The target is sulfide:quinone oxidoreductase from Nitrosomonas, or perhaps one domain of it; enzymes of this family oxidize sulfide and pass the electrons to quinones. Both the structures and the outcomes described here are computed, from predicted complexes judged at their interfaces, and none is measured. Whether any of these proteins binds in reality is unknown.

Target sequence: MSIVTTKLDEKLFITGQISVDDLAEIATAGYQSIICNRPDHEEGETQPTSLELEKAARILGINFIYLPIEVGPVSTRKIESFNKLLTELPGPILAFCNTGNRARALYELN

The binder is a minibinder of 71 residues, with three helices and a long loop between the second and third.

Starting binder sequence: GGSSSAFRSLYRALLRLLAKAKNPATRRRLQRILKNFPRYERLFAKSKGPKYYDYEDGKYRYRKKKKKKKQ

This is the structural model for those sequences.
Amino acid sequence: MSIVTTKLDEKLFITGQISVDDLAEIATAGYQSIICNRPDHEEGETQPTSLELEKAARILGINFIYLPIEVGPVSTRKIESFNKLLTELPGPILAFCNTGNRARALYELN
Amino acid sequence: GGSSSAFRSLYRALLRLLAKAKNPATRRRLQRILKNFPRYERLFAKSKGPKYYDYEDGKYRYRKKKKKKKQ
């Protein structure tokens, strides 16, 4: 697998921005769910949209949930939403943003 | 916009993985996906975006497409 992931929990892994090309390998690695923590249009036209990624994930049978986290302080409601997703989604779960640090922060601020 | 570019990129990635795959079960899975790819492309052309959690309703929702505001 060419993407670098970090395991945070039994079913939760994080990484930086993924591409549509990465989804084929993510599927063969056995991931069942993806959480997109990066808001659309954060980096302009070089950033894949969540819509493009979702359509590709659906072809591969991977759940895709958009829970955008902007840079800066994270609201309690976003933390609660993330925790609900970790409970409800089938694992292994891959959460991503630009570098993975926002997804890590969501988990650690629990 | 359309999503044909994203589907073309995925198709090429699947072909590259198939070319490298040694595991027979992995090869069969990739071949099945590639065989059905035109059907998948048609089925997902009308897909809404990913869901997000709506705190007020306690439900997952599709976001509306949002045009850029002044910045």
């Amino acid at each position: 697998m060419s993407i670098v992931t970090t395991k945070l929990d039994e079913k939760l892994f994080i990484t930086g921005q993924i591409s549509v090309d990465d989804l084929a390998e993510i599927a063969t690695a056995g991931y069942q769910s993806i959480i997109c923590n990066r808001p659309d249009h954060e980096e302009g036209e070089t950033q894949p949209t969540s819509l493009e990624l979702e359509k590709a994930a659906r072809i591969l049978g991977i759940n895709f949930i958009y829970l955008p986290i902007e840079v800066g302080p994270v609201s309690t409601r976003k933390i609660e939403s993330f925790n609900k997703l970790l409970t409800e989604l089938p694992g292994p779960i891959l959460a991503f943003c630009n570098t993975g640090n926002r997804a890590r922060a969501l988990y650690e601020l629990n | 916009g359309g999503s044909s570019s994203a589907f073309r990129s995925l198709y090429r990635a699947l072909l590259r993985l198939l070319a490298k795959a040694k595991n027979p079960a992995t090869r069969r899975r990739l071949q099945r996906i590639l065989k059905n790819f035109p059907r998948y492309e048609r089925l997902f052309a009308k897909s809404k975006g990913p869901k997000y959690y709506d705190y007020e309703d306690g439900k997952y929702r599709y976001r509306k497409k949002k045009k850029k505001k002044k910045q």

In the starting model, the binder's helix 1 lies along the target's helical surface. Its Leu10, Leu14 and Leu17 pack among the target's Ala24, Glu25, Ala56 and Ile59, while its Ser9 and Arg16 reach the target's Asp21. Phe7 on helix 1 and Phe37, Tyr40 and Phe44 on helix 2 all meet the target's Ile59. The binder's loop then runs past the target's Glu54 and Tyr66, with Ser47 and Pro50 in contact there, and Tyr53 and Tyr55 continue towards the target's Ser81, Lys84 and Arg77. This is the first parent sequence, and each trial is compared with the parent sequence of its moment.

The first trial makes one change in the binder's loop, p.Tyr53Lys. Relative to the parent sequence, it makes the predicted interaction with the target neither stronger nor weaker, so the parent sequence stays as it is. The original Tyr53 packs on the target's Ser81 and Lys84 and hydrogen-bonds to Lys84. The model does not place the replacement lysine securely, so its contacts cannot be read. Lysine gives up the aromatic ring and sets a positive charge near the target's Lys84, yet no penalty appears, and the contacts do not say why.

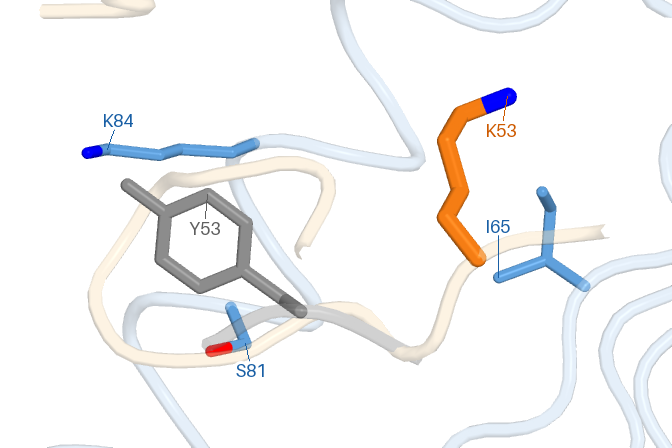
Close-up of p.Tyr53Lys, with the variant laid onto the earlier pose: the old side chain is gray, the new one orange, and the target's Ile65, Ser81 and Lys84 blue. Dashes in these pictures mark polar contacts in a single prediction; the discussion ignores those that don't recur across predictions.

The next trial combines p.Leu10Met on helix 1 with p.Tyr60Thr on helix 3. p.Leu10Met/p.Tyr60Thr vs. the parent sequence: weaker, by prediction, and neither change is kept. Leu10 packs on the target's Ala56 and Ile59, while Tyr60 packs on the target's Leu85 and hydrogen-bonds to Glu88. Neither new side chain has a dependable position in the model. Threonine is much smaller than tyrosine and has no ring to lay against Leu85, which may account for part of the loss, but the trial cannot divide the effect between the two positions.

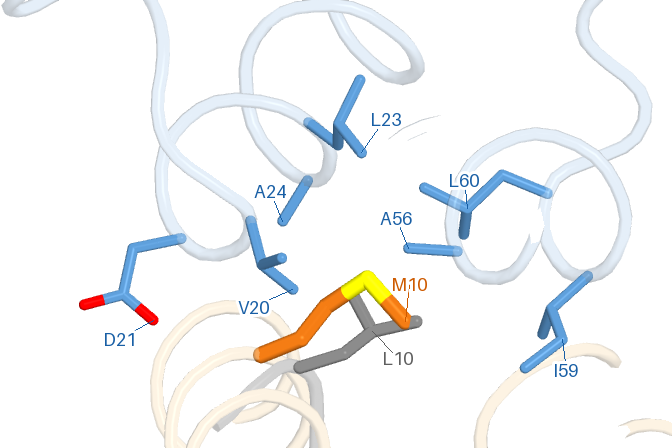
Close-up of p.Leu10Met, with the target's Val20, Asp21, Leu23, Ala24, Ala56, Ile59 and Leu60.

The third trial makes three changes: p.Ser3Asp at the start of helix 1, p.Phe44Ala on helix 2 and p.Tyr52Pro in the loop. Scoring of p.Ser3Asp/p.Phe44Ala/p.Tyr52Pro against the target places it far above the parent sequence in predicted strength, and the triple variant becomes the new parent sequence. Ser3 hydrogen-bonds to the target's Lys55, whereas Asp3 makes no steady contact. Phe44 packs on the target's Arg58 and Ile59; the smaller Ala44 packs on Lys55 and Ile59. Position 52 keeps its packing on the target's Tyr66 and adds Pro68. Elsewhere, the binder's Tyr53 gains a backbone-to-backbone hydrogen bond with Tyr66, while Arg16 loses its salt bridge with the target's Asp21. A less bulky residue 44 may let helix 2 settle more closely, but the three changes arrive together and none can be credited alone.

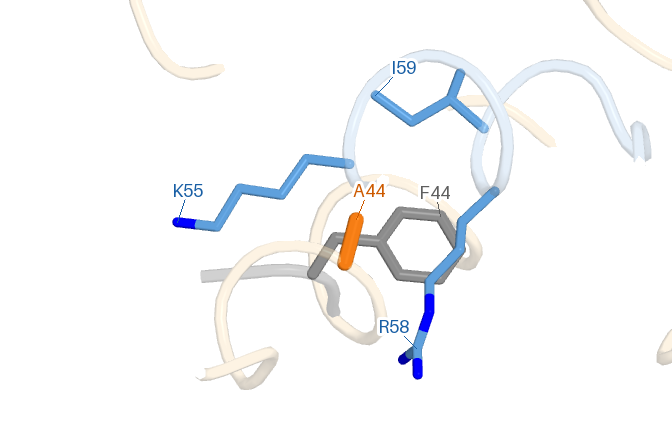
Close-up of p.Phe44Ala, with the target's Lys55, Arg58 and Ile59.

The fourth trial returns to helix 1 with a single change, p.Phe7Val. Relative to the parent sequence, p.Phe7Val makes the predicted interaction with the target stronger, and it is carried forward. Phe7 packs on the target's Lys55, Ala56 and Ile59, while Val7 only grazes Ile59. On helix 2, the binder's Arg29 moves its hydrogen bond from the backbone of the target's Ala27 to that of Thr28, and also packs on Thr28 and Gly30. The gain therefore comes despite a smaller contact at the changed position. Relief of crowding beside Ile59 is a possible reason, though the contacts do not establish it.

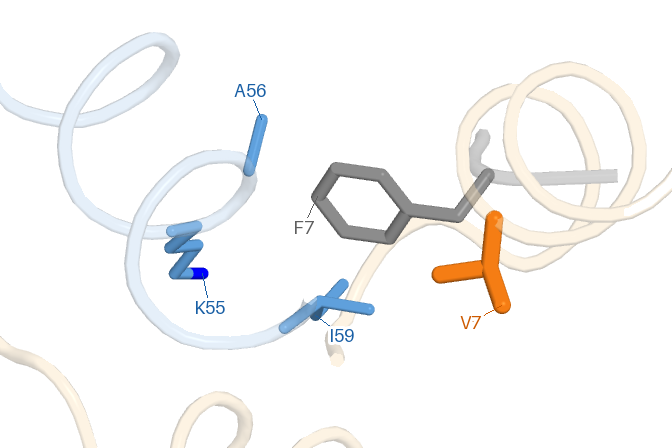
Close-up of p.Phe7Val, with the target's Lys55, Ala56 and Ile59.

The fifth trial pairs p.Pro52Ala in the loop with p.Lys64Leu on helix 3. p.Pro52Ala/p.Lys64Leu vs. the parent sequence: stronger, again as a prediction, and both changes are carried forward. Pro52 packs on the target's Tyr66 and Pro68, and Ala52 retains only Pro68. Residue 64 has no steady target contact either as lysine or as leucine. On helix 3, the binder's Tyr60 loses its packing on the target's Ile65 and Leu89, and Tyr62 loses Pro90. The listed contacts shrink while the ranking rises, so they do not explain this result, and the pair cannot be separated.

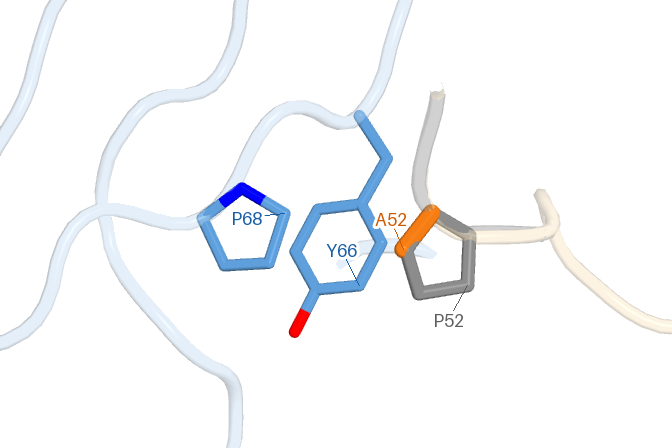
Close-up of p.Pro52Ala, with the target's Tyr66 and Pro68.

The sixth trial places a large charged residue in the loop, p.Gly49Arg. Scoring of p.Gly49Arg against the target places it far below the parent sequence in predicted strength, and glycine remains. Gly49 lies only lightly against the target's Leu51 and Glu54. Arg49 forms a salt bridge with Glu54, a sensible pairing of opposite charges. Around it, however, Ser47 loses its hydrogen bond to the same Glu54, Pro50 loses its packing on the target's Phe64, and Glu41 on helix 2 loses Ile59. The likely reason is size: a long side chain where there was none seems to disturb the neighboring loop contacts.

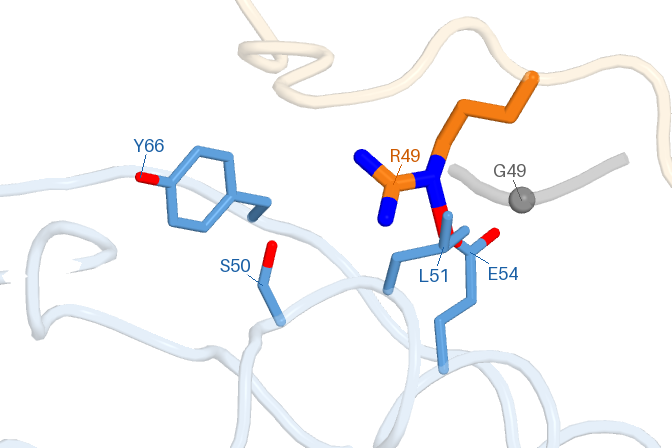
Close-up of p.Gly49Arg, with the old binder laid onto the new pose and the target's Ser50, Leu51, Glu54 and Tyr66.

The seventh trial tests helix 2 with p.Ala44Glu. Relative to the parent sequence, p.Ala44Glu makes the predicted interaction with the target much weaker, and alanine stays. Ala44 packs on the target's Lys55 and Ile59; Glu44 packs on Arg58 instead. Glu41 also loses Ile59, and Ser47 loses its packing on Lys55. Glutamate's charge could suit Arg58, but a longer, charged side chain is probably a poor substitute for small, nonpolar alanine beside Ile59.

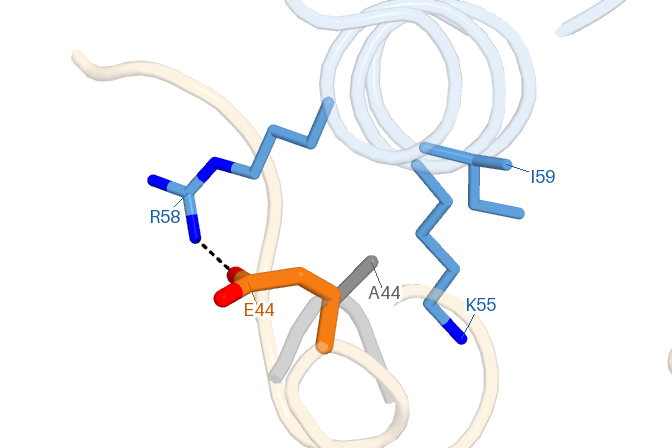
Close-up of p.Ala44Glu, with the target's Lys55, Arg58 and Ile59.

The eighth trial rebuilds a stretch of the loop with p.Ser47Gln, p.Gly49Tyr and p.Pro50Tyr. p.Ser47Gln/p.Gly49Tyr/p.Pro50Tyr vs. the parent sequence: much weaker, by prediction, and none of the three is kept. Ser47 hydrogen-bonds to the target's Glu54 and packs on Lys55, Gly49 lies lightly beside Leu51 and Glu54, and Pro50 packs on Ser50, Glu54, Phe64 and Tyr66. None of the replacements is placed securely. All three are larger than what they replace, so crowding is a plausible cause, with no way to assign it to one position.

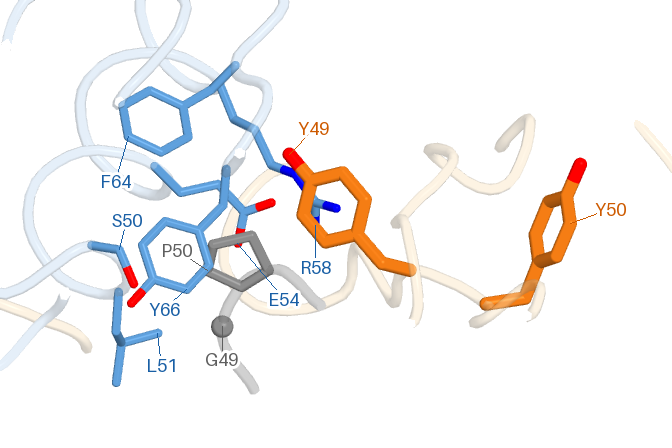
Close-up of p.Pro50Tyr and p.Gly49Tyr, with the variant laid onto the earlier pose and the target's Ser50, Leu51, Glu54, Arg58, Phe64 and Tyr66.

The ninth trial joins p.Leu14Gln on helix 1 to p.Pro50Ser in the loop. Scoring of p.Leu14Gln/p.Pro50Ser against the target places it far below the parent sequence in predicted strength, and both changes are dropped. Leu14 packs on the target's Ala24 and Leu60, while Gln14 only grazes Val20 and Glu52. Ser50 leaves proline's former partners for the target's Gly61, Ile62 and Asn63, and hydrogen-bonds to the backbone of Ile62. The whole binder adopts a different pose. Polar glutamine is probably ill suited to the nonpolar surface that leucine covers, but the shared change of pose prevents a separate verdict on either position.

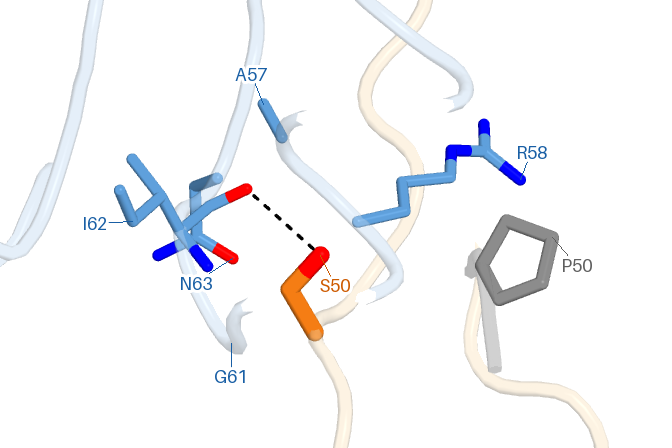
Close-up of p.Pro50Ser, with the old binder laid onto the new pose and the target's Ala57, Arg58, Gly61, Ile62 and Asn63.

The tenth trial enlarges two leucines, through p.Leu10Phe on helix 1 and p.Leu30Phe on helix 2. Relative to the parent sequence, p.Leu10Phe/p.Leu30Phe makes the predicted interaction with the target much weaker, and both leucines remain. Leu10 now packs on the target's Leu23, Ala24, Ala56 and Leu60, and Leu30 packs on Thr28. Neither phenylalanine has a dependable position in the model. Phenylalanine is nonpolar like leucine but bulkier, so a lack of room is the likelier difficulty, at one position or both.

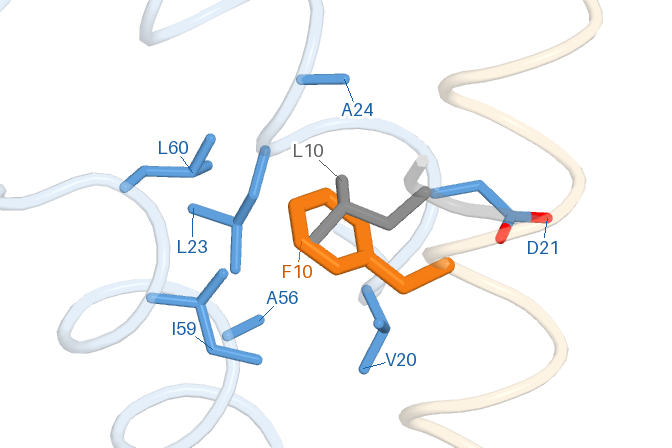
Close-up of p.Leu10Phe, with the target's Val20, Asp21, Leu23, Ala24, Ala56, Ile59 and Leu60.

The eleventh trial changes the loop proline alone, p.Pro50Leu. p.Pro50Leu vs. the parent sequence: much weaker, as predicted from the model, and proline stays. Pro50 packs on the target's Ser50, Glu54, Phe64 and Tyr66, whereas Leu50 has only slight contact with Leu51. On helix 1, Leu10 exchanges Ala24 for Val20, and Glu41 loses Ile59. Leucine is also nonpolar, so hydrophobic character alone does not appear to be enough; proline's rigid ring may hold the loop in a shape that leucine does not.

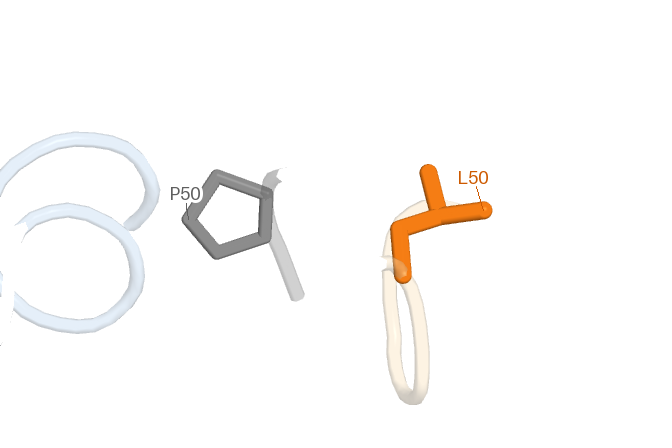
Close-up of p.Pro50Leu, with the old binder laid onto the new pose and no target residue close enough to be drawn.

The twelfth trial makes two loop changes, p.Ser47Thr and p.Tyr53His. Scoring of p.Ser47Thr/p.Tyr53His against the target places it far below the parent sequence in predicted strength, and neither is kept. Ser47 hydrogen-bonds to the target's Glu54 and packs on Lys55; Thr47 packs on Arg58 instead. Tyr53 packs on the target's Ile65, Ser81 and Leu85 and shares a backbone-to-backbone hydrogen bond with Tyr66, while His53 has only marginal contact with Tyr66. The pose shifts, and Ile33, Glu41 and Pro50 each lose a contact. Histidine's smaller, more polar ring may cover Ile65 and Leu85 less well, but the threonine change could contribute equally.

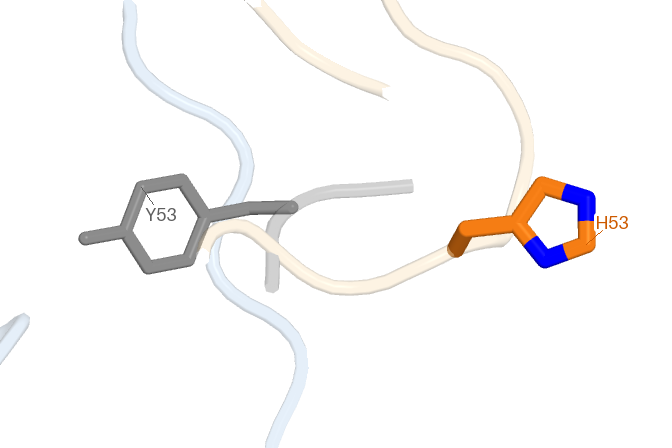
Close-up of p.Tyr53His, with the old binder laid onto the new pose and no target residue close enough to be drawn.

The thirteenth trial adds two acidic residues, p.Ala45Glu at the end of helix 2 and p.Gly49Asp in the loop. Relative to the parent sequence, p.Ala45Glu/p.Gly49Asp makes the predicted interaction with the target much weaker, and both are discarded. Ala45 only skims the target's Lys55, and Gly49 lies lightly beside Leu51 and Glu54. Neither acidic side chain is placed securely. An aspartate near the target's Glu54 would bring like charges together, a possible contributor, though the pair remains unresolved.

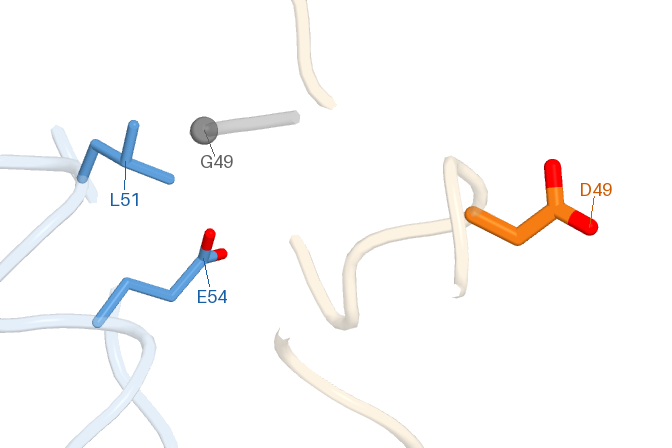
Close-up of p.Gly49Asp, with the variant laid onto the earlier pose and the target's Leu51 and Glu54.

The fourteenth trial makes two changes on helix 1, p.Ser9Arg and p.Ala13Ser. p.Ser9Arg/p.Ala13Ser vs. the parent sequence: stronger, by prediction, and both are carried forward. Ser9 has little contact with the target's Asp21, whereas Arg9 forms a salt bridge with it. Residue 13 rests lightly against the target's Ala24 before and after. The pairing of opposite charges at Asp21 is the probable source of the gain, although the serine change is not tested separately.

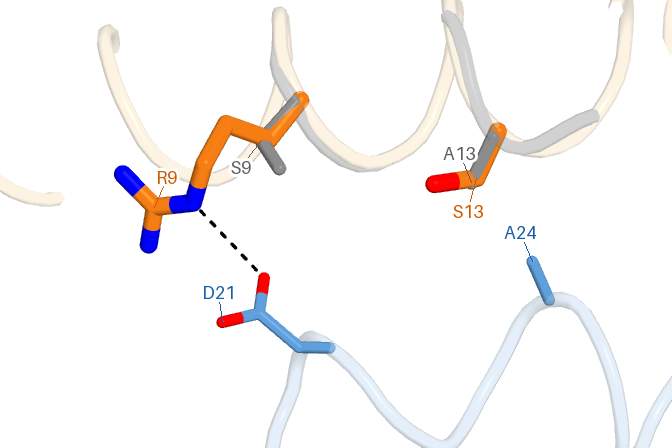
Close-up of p.Ser9Arg and p.Ala13Ser, with the target's Asp21 and Ala24.

The fifteenth trial combines p.Ala21Ser, in the loop after helix 1, with p.Gly49Arg. Scoring of p.Ala21Ser/p.Gly49Arg against the target places it far below the parent sequence in predicted strength, and neither change is kept. Residue 21 has no steady target contact in either form. Arg49 now forms a salt bridge with the target's Asp40, but Leu10 exchanges Leu23 and Ala24 for Ile59, and Arg29 loses its hydrogen bond to the backbone of Thr28. As in the earlier arginine trial, a favorable charge pair seems not to repay the disturbance around it.

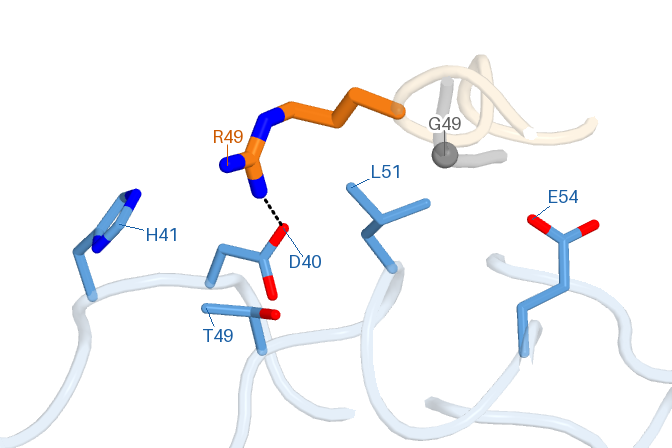
Close-up of p.Gly49Arg, with the target's Asp40, His41, Thr49, Leu51 and Glu54.

The sixteenth trial alters the lysine-rich tail, p.Lys67Ser and p.Lys69Ala. Relative to the parent sequence, p.Lys67Ser/p.Lys69Ala makes the predicted interaction with the target neither stronger nor weaker, and the lysines stay. Neither position has a steady target contact before or after, which fits the absence of an effect.

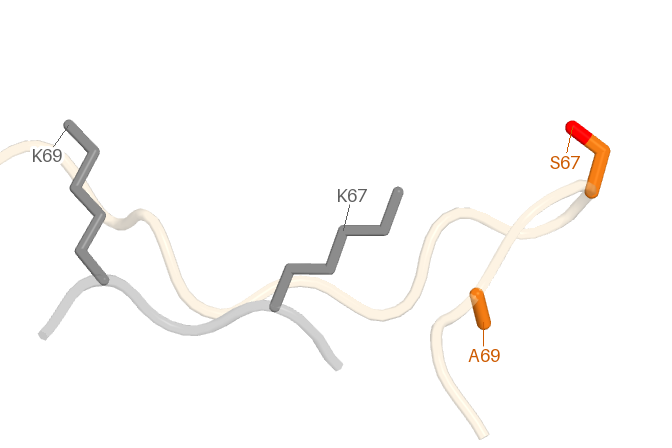
Close-up of p.Lys67Ser and p.Lys69Ala, with the old binder laid onto the new pose and no target residue close enough to be drawn.

The seventeenth trial brings together p.Gly49Arg in the loop with p.Lys67Ser and p.Lys68Leu in the tail. p.Gly49Arg/p.Lys67Ser/p.Lys68Leu vs. the parent sequence: weaker, by prediction, and none is kept. Arg49 only brushes the target's Asp40, His41 and Leu51. Leu68 gains packing on the target's Gly61, and Ser67 makes no steady contact. Ser47 moves its hydrogen bond from Glu54 to Arg58, Pro50 exchanges Phe64 for Leu51, and the binder's Asp3 comes close to the like-charged Glu52. Arginine's bulk may again disturb the loop, but the tail changes cannot be excluded.

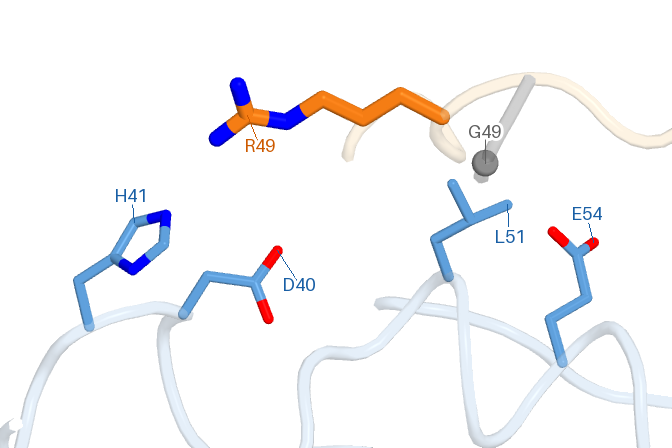
Close-up of p.Gly49Arg, with the target's Asp40, His41, Leu51 and Glu54.

The best sequence overall is therefore the parent sequence left by the p.Ser9Arg/p.Ala13Ser trial, predicted to bind much more strongly than the starting design.

Final binder sequence: GGDSSAVRRLYRSLLRLLAKAKNPATRRRLQRILKNFPRYERLAAKSKGPKAYDYEDGKYRYRLKKKKKKQ

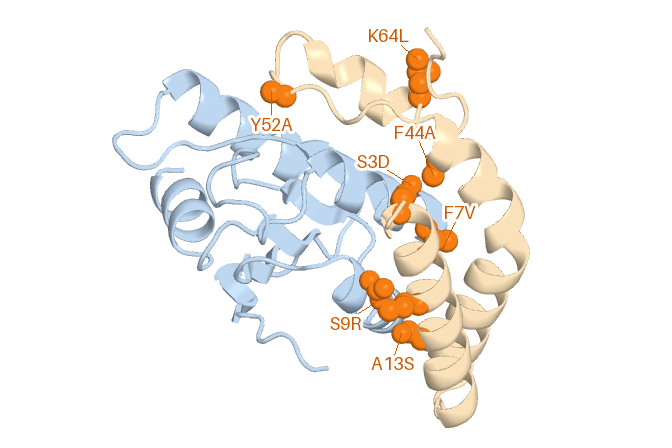
The whole final complex, with the target pale blue, the binder pale orange, and the side chains that differ from the start shown as orange spheres.

What the predictions favor is a binder that fits this surface closely. On helix 1, Leu10, Leu14 and Leu17 cover a nonpolar patch around the target's Ala24, Ala56 and Leu60. Leucine is favored over methionine or phenylalanine at 10 and over glutamine at 14, though each alternative was tried alongside another change. Small residues suit the neighborhood of Ile59: valine is favored over phenylalanine at 7, and alanine over glutamate at 44. Charge helps where it meets its opposite, as with Arg9 and the target's Asp21; in the final model Asp3 also pairs with Lys55, and Asp54 with Arg77.

The loop is the least tolerant region. Position 50 favors proline over leucine, and probably over serine and tyrosine, which were tested only in combinations. Position 49 favors glycine: arginine alone is much weaker, and every combination carrying arginine, tyrosine or aspartate there also falls. Ser47, which contacts Glu54 and Lys55, is best left alone, with the doubt that its alternatives never came singly. Position 53 is less certain, since lysine is level in the starting design while histidine falls in a later pair. The tail lysines at 67 and 69 appear to matter little. The predictions thus advise against bulk in the tight loop, polar or charged groups on the nonpolar patch, and any new salt bridge bought at the cost of the contacts around it.